Student: A glutamate projects from a helix at this site, among small alanines and a glycine. What are we trying to bind?

Tutor: The molybdopterin synthase sulfur carrier subunit from Actinomyces, using an antibody Fv. All structures and binding effects here are computed estimates that only experiments could confirm.

Student: The target sequence is: MIALTLRYFAGAAEAAGRQEERLEVPAGTAVAALREQLAGRSTQMATTISICSLLVNSRSVPADSLQPLSEGDAVDILPPFAGG

The starting Fv is: VH: EVQLQQSGADLVKPGASVKLSCTASGFDFLLYNMHWVKQRPEQGLEWIGRINVILGETKYDPKFQGKATITTDTSSNTAYLQLSSLTSEDTAVYYCASQELGPSLEISYWGQGTSVTVSS VL: DIQMTQSPASLSASVGETVTITCRASGNIGLYLAWYQQKQGKSPQLLVYSASKLKDGVPSRFSGSGSGTQYSLKINSLQPEDFGSYYCQHYLSSSGTFGGGTKLEIK

Here is the predicted structure of the unmutated complex.
């Protein structure tokens, strides 16, 4: 197991019901798998996460990335901005 | 008790279309992906594609793009596979399978299969 | 897209022997490898997911291993009920590609 810090912004925090959480996932968990796992928590999460960007340690990562996460990674979940 | 119940066998003519069904019970259908898999006689498993049930979002193996269409009816907890422009190459058993959107994303439950026979 | 190469295509062994089936992916698939058993005329059944985790109810004589691009399913102390076909599958992202299968026959 590895520990991640998740931070949810704007509508993503509303869907998640919190602004931040510590989450343990299996070592080697891919970014794409984390995204699917979060979407599986509720209907509201599924709808919201489908339009969010994910940042890993402040760097943008494609939603379908097979890049493995690491111990202590910070993952930011950001809804899209419409012209600021 | 999770169950995936598939529709009965079909005998169809070349050039026709067929729509297979897979009805789920025993779990929250909205929080799953549903997969379809083809197995021709005495051959291996071929992944056709999957649908995210809540979003209606699909992904297909390129070999099945244009051949297969996956849909759902959330009011009846049913996934469908439509196959168009049938040929003898489409004669197979078709399985549905459910993928829980948990940490492991494993595909745990399979339907019993539906046999489709395309003959002139 | 990821291609899965499974070997051997067929395998004969006696009850009590240990056998190993292998799967090679064309690219790194991490944890996202499953093994299935399919008996004649039946649906596939999940044996192993996340490369090495046994599904509940699967006998401990089955074990999965591997990472990156190379994976194995090992069956210790083969039993008569273990004959049938075995498939590996990569099950994340944009594909659900299966290996070609291994037919396991008991001598």

How do we refer to residues?

Tutor: H: and L: mark the antibody's heavy and light chains, each numbered sequentially. Target residues, like that glutamate, E36, have no prefix. Each step is compared with the reference, the best design so far.

Student: What do L:N28Y and L:S93I together do to binding?

Tutor: They are predicted to strengthen it, and both enter the reference. In CDR-L1, asparagine only grazes L66, whereas tyrosine rests against it. In CDR-L3, serine skims D64 and L66, whereas isoleucine packs against E36. Larger side chains plausibly bury more surface, though neither mutation can be credited alone.

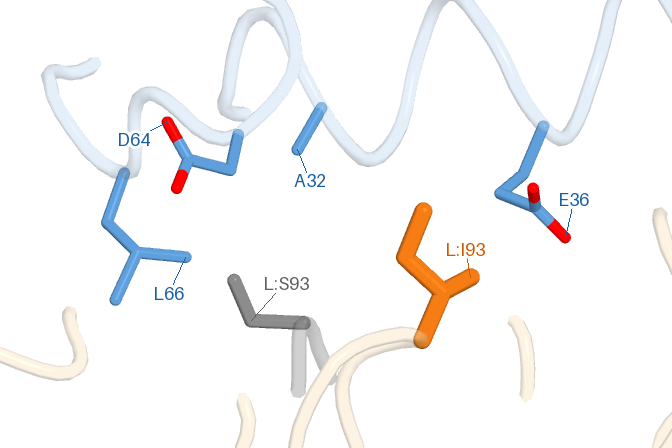
L:S93I near A32, E36, D64 and L66, with the old side chain gray, the new one orange and target residues blue. Dashes in these pictures mark polar contacts in a single prediction; the description keeps to bonds found in a majority of the models.

Student: Is the L:I93V variant a stronger binder?

Tutor: No, its predicted binding is about the same, so the reference stays. Valine keeps the E36 contact and adds A32. Either branched, nonpolar side chain seems to fit.

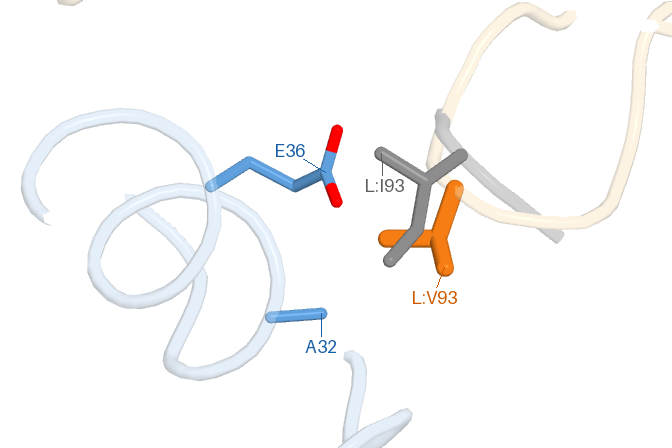
L:I93V beside A32 and E36.

Student: Suppose I say H:I54H with L:Y32H would impair recognition. True?

Tutor: True, and severely, by prediction. No reliable pose emerges. In the reference, H:I54 in CDR-H2 lies against T43 and A46, while L:Y32 in CDR-L1 covers A30 and A33 and hydrogen-bonds to the A30 backbone. The more polar histidines may not reproduce that fit.

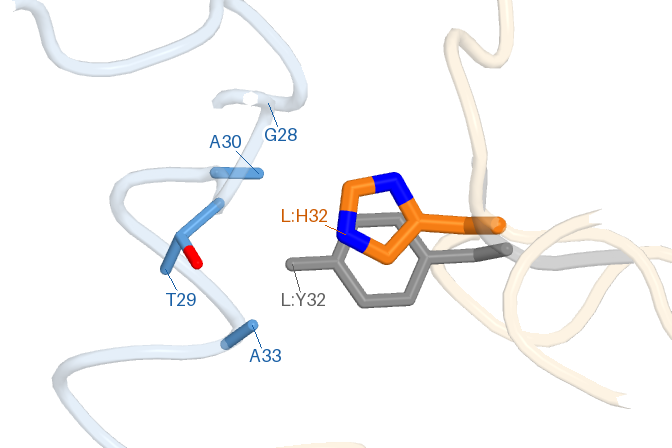
L:Y32H laid onto the reference pose, near G28, T29, A30 and A33.

Student: How do H:N33K and L:Y32K affect binding?

Tutor: They greatly weaken predicted binding, leaving the placement uncertain. H:N33 in CDR-H1 hydrogen-bonds to E36, which lysine could in principle complement. Replacing the L:Y32 ring, however, puts a charge where alanines pack. This pair cannot separate those effects.

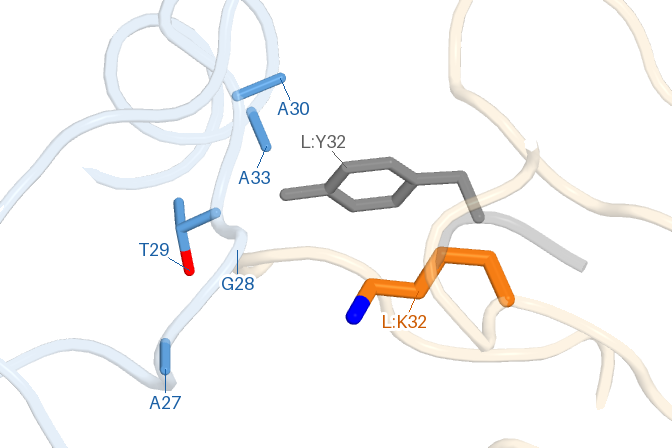
L:Y32K with target residues A27 through A30 and A33.

Student: Do H:P103L and L:I93S make a stronger binder?

Tutor: No, a far weaker one in the model, with no dependable pose. H:P103 in CDR-H3 sits against P26 and Q37 in the reference. Leucine may loosen that loop, while serine removes the nonpolar bulk lying against E36.

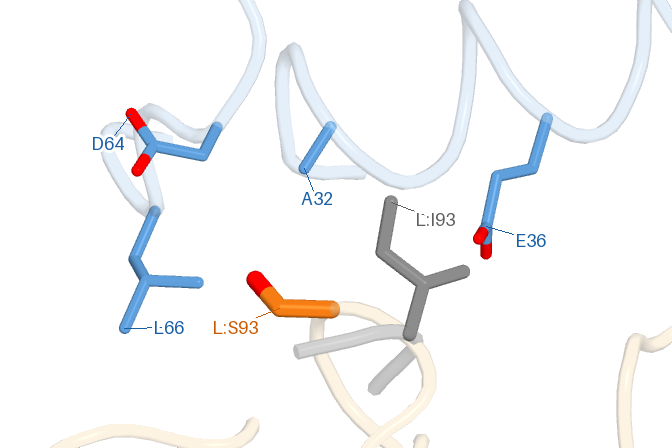
L:I93S near A32, E36, D64 and L66.

Student: H:G102L with H:P103L would impair recognition. Is that so?

Tutor: Yes, the prediction is worse. Yet H:L102 reaches G40, where glycine only brushed Q37, and H:L103 trades proline's packing for a backbone hydrogen bond to Q37. These contacts don't explain the loss. Replacing both glycine and proline may disturb the loop's preferred shape.

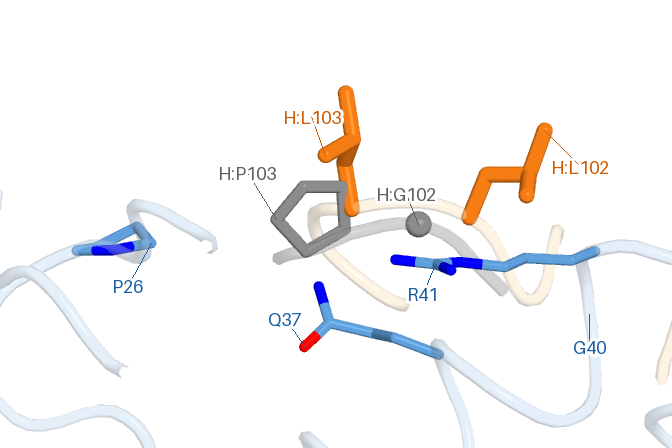
H:G102L and H:P103L near P26, Q37, G40 and R41.

Student: What happens to binding with H:L55N and L:L92T?

Tutor: It is expected to weaken. H:55 shifts from A46 and T47 to S50, and the shorter L:T92 keeps L66 but loses A33. CDR-H3 also loses its hold on G40 and P26. New contacts with T43 and E36 apparently don't make up for the lost packing.

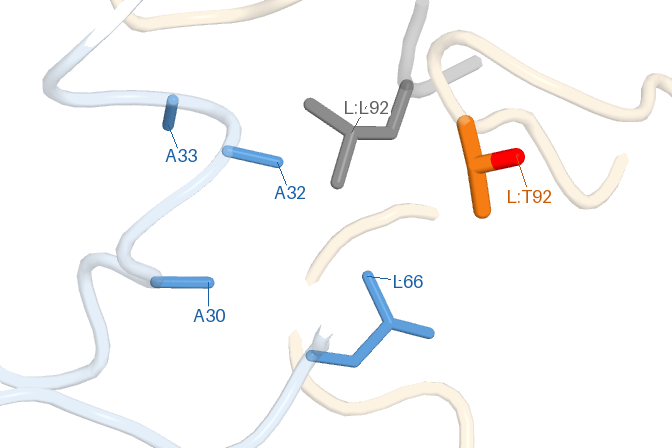
L:L92T among A30, A32, A33 and L66.

Student: Is the variant with H:P103I and L:I93D stronger?

Tutor: No, it is predicted to be much weaker, and the model cannot place it convincingly. Aspartate would bring negative charge near E36 and D64, so repulsion is plausible. Losing the proline against Q37 may also contribute.

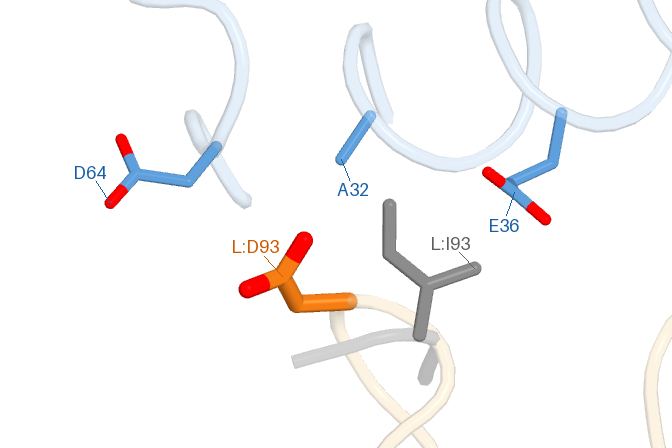
L:I93D laid onto the reference pose, near A32, E36 and D64.

Student: True or false: H:L101M with H:L105M would impair recognition?

Tutor: True, as modelled. In CDR-H3, H:M101 keeps G40 and adds E36, but H:M105 keeps only E36, losing A33. Branched leucine may fit this helix face better than flexible methionine.

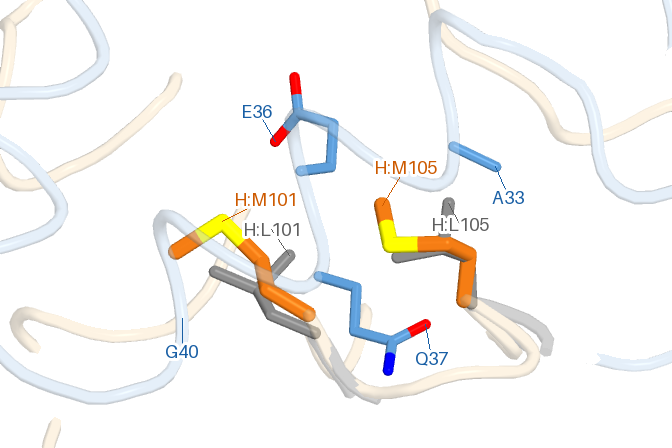
H:L101M and H:L105M along A33, E36, Q37 and G40.

Student: What do H:P103Y and L:Y32H do?

Tutor: Predicted binding falls steeply, with no trustworthy pose. Tyrosine is much bulkier than the proline beside Q37, and histidine may be too short to preserve the bond to A30. Either could be responsible.

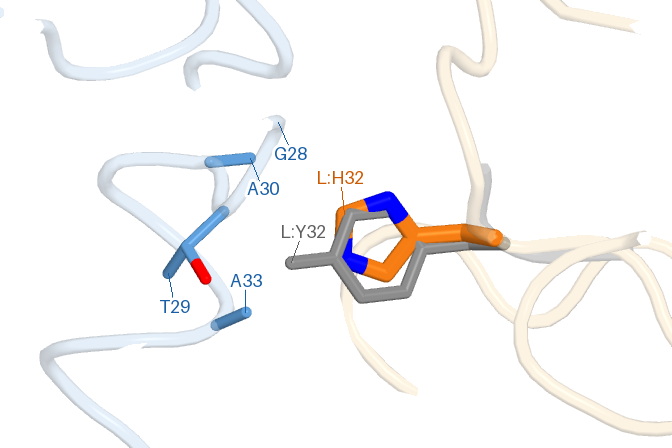
L:Y32H laid onto the reference pose, beside G28, T29, A30 and A33.

Student: Does L:I93Y alone bind more strongly?

Tutor: No, far more weakly by prediction, and its pose is unresolved. Since isoleucine and valine both fit against E36, the aromatic ring is probably too large for this spot.

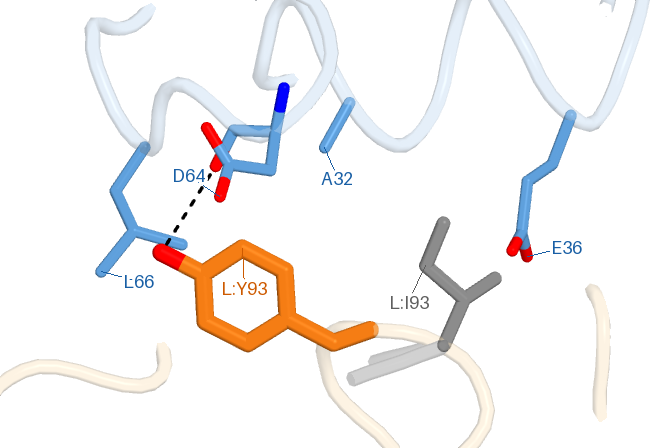
L:I93Y near A32, E36, D64 and L66.

Student: Would H:N33K with H:I54T impair recognition?

Tutor: No, recognition is predicted to improve, and both join the reference. Lysine turns the hydrogen bond with E36 into a salt bridge, while threonine preserves the packing on T43 and A46. H:L30 also gains T43, and L:I93 gains L66. Charge pairing is a likely contributor, though it isn't isolated. The earlier H:N33K loss may therefore reflect its partner, L:Y32K.

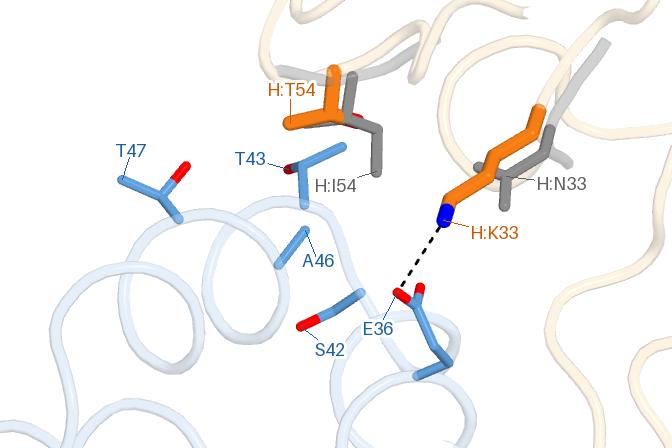
H:N33K and H:I54T near E36, S42, T43, A46 and T47.

Student: What effect do H:L101G and L:I93L have?

Tutor: A large drop in computed binding. Without a side chain, H:101 goes from packing on G40 to merely skimming the helix. L:93, which now sits against D64 and L66, keeps both as leucine and adds A32. That points toward the glycine, perhaps through loop flexibility as well as lost packing.

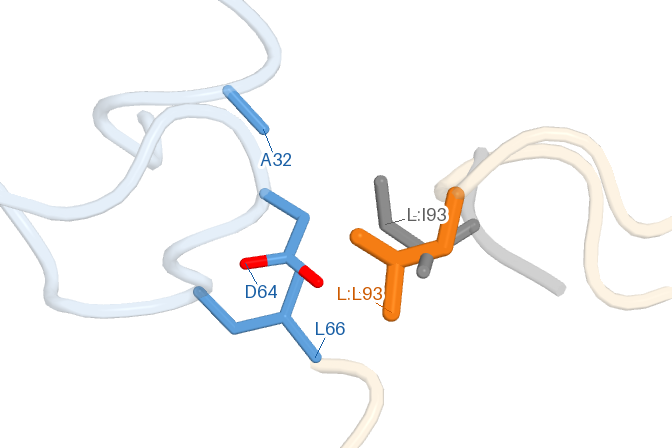
L:I93L beside A32, D64 and L66.

Student: Is L:Y32V a stronger binder?

Tutor: No, it is expected to be far weaker, and no credible pose remains. This mutation isolates the tyrosine's importance. Valine has neither a ring to cover A30 and A33 nor a hydroxyl to bond with the A30 backbone.

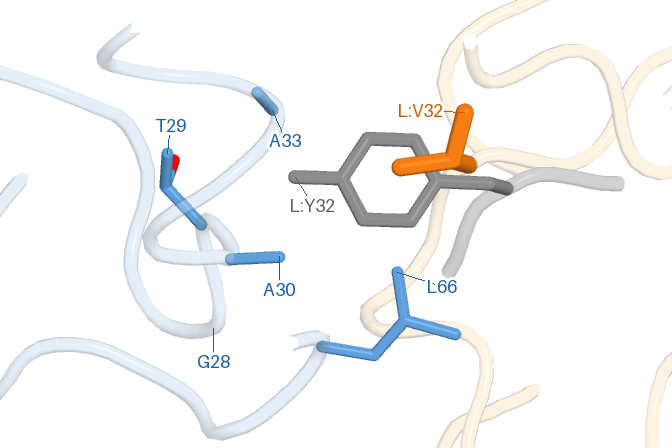
L:Y32V near G28, T29, A30, A33 and L66.

Student: My claim is that H:L105Y would impair recognition. True?

Tutor: True, the predicted damage is large, and the model settles on no clear placement. Leucine lies against A33 and E36, where the helix may leave too little room for a tyrosine ring.

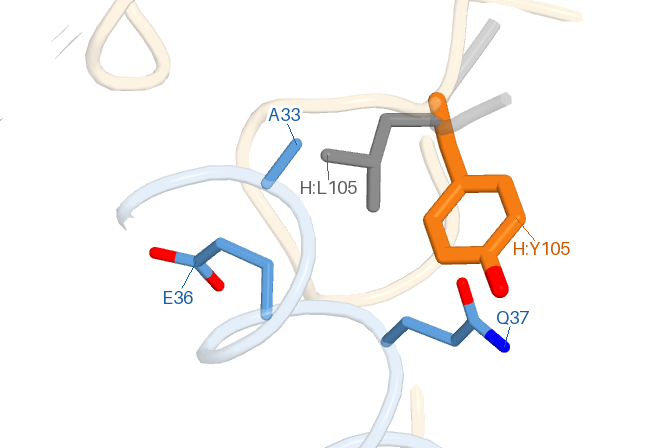
H:L105Y laid onto the reference pose, near A33, E36 and Q37.

Student: How does binding respond to H:L31Q and H:P103F?

Tutor: It weakens sharply in the prediction. Phenylalanine reaches beyond Q37 to V25, P26, T29 and L34, but H:Q31 in CDR-H1 gives up leucine's packing on S42 and T43. H:L30 loses T43, H:T54 loses A46 and H:L101 loses G40. The ring may gain its contacts by pulling the heavy chain away elsewhere, or glutamine may simply fit poorly.

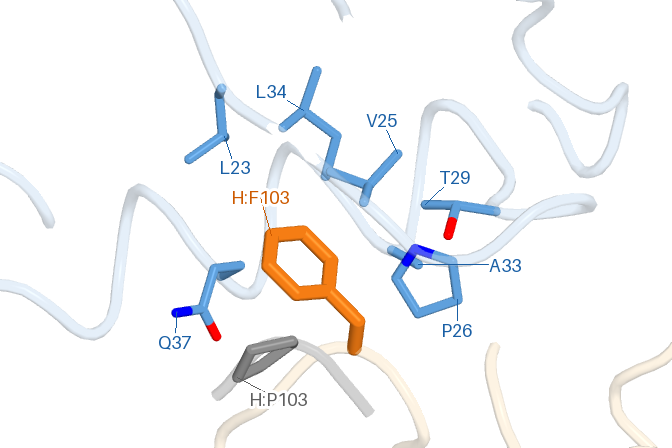
H:P103F among L23, V25, P26, T29, A33, L34 and Q37.

Student: Do H:L31V and L:Y28H give a stronger binder?

Tutor: No, a weaker one, as computed. Valine touches G40 instead of S42 and T43, and histidine scarcely reaches L66. Both smaller side chains seem to surrender useful packing.

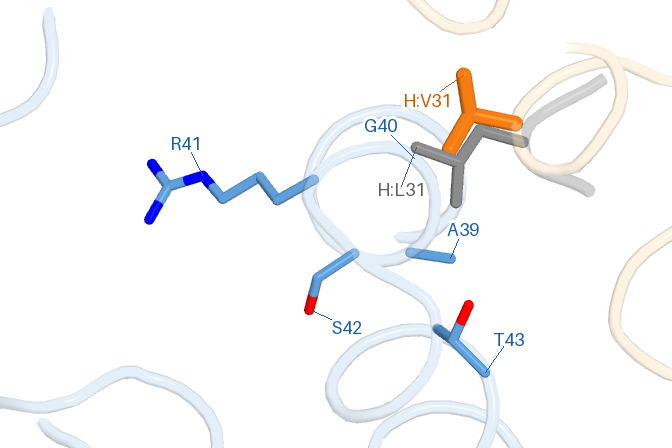
H:L31V beside A39, G40, R41, S42 and T43.

Student: H:P103N would impair recognition. True?

Tutor: Not true; predicted recognition improves, making this the reference. Packing on Q37 gives way to a backbone hydrogen bond, although H:L101 loses G40. Leucine made such a bond in a weaker double variant, so the bond is no guarantee. A small polar side chain may suit this loop better.

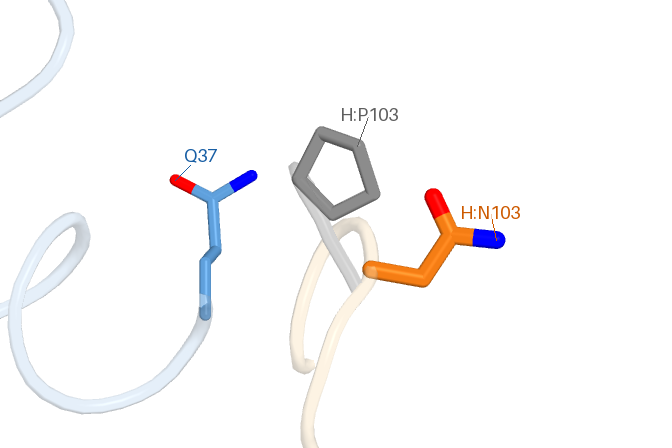
H:P103N beside Q37.

Student: Which design comes out best overall?

Tutor: That one, carrying H:N33K, H:I54T, H:P103N, L:N28Y and L:S93I. It is predicted to bind far better than the start, with moderate confidence in the interface.

Its sequence is: VH: EVQLQQSGADLVKPGASVKLSCTASGFDFLLYKMHWVKQRPEQGLEWIGRINVTLGETKYDPKFQGKATITTDTSSNTAYLQLSSLTSEDTAVYYCASQELGNSLEISYWGQGTSVTVSS VL: DIQMTQSPASLSASVGETVTITCRASGYIGLYLAWYQQKQGKSPQLLVYSASKLKDGVPSRFSGSGSGTQYSLKINSLQPEDFGSYYCQHYLISSGTFGGGTKLEIK

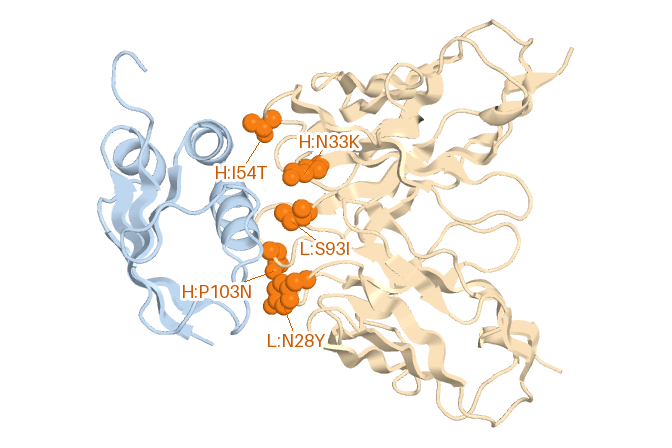
The final complex, with the target pale blue, the binder pale orange and side chains that differ from the start as orange spheres.

Student: So what does this target want from a binder?

Tutor: The predictions favor a positive partner for E36, here H:K33, with snug packing around it. They favor tyrosine at L:32 for A30 and A33, leucines at H:105 and L:92 against A33, and asparagine at H:103 beside Q37. Around L66 they favor L:Y28 and a compact, branched residue at L:93. The stretch from S42 to S50 suits H:L31, H:T54 and H:L55, though those preferences rest on paired mutations.

The clearest things to avoid are replacing L:Y32 and putting tyrosine at L:93 or H:105. With less certainty, the predictions also disfavor negative charge at L:93, glycine at H:101 and bulky side chains at H:103.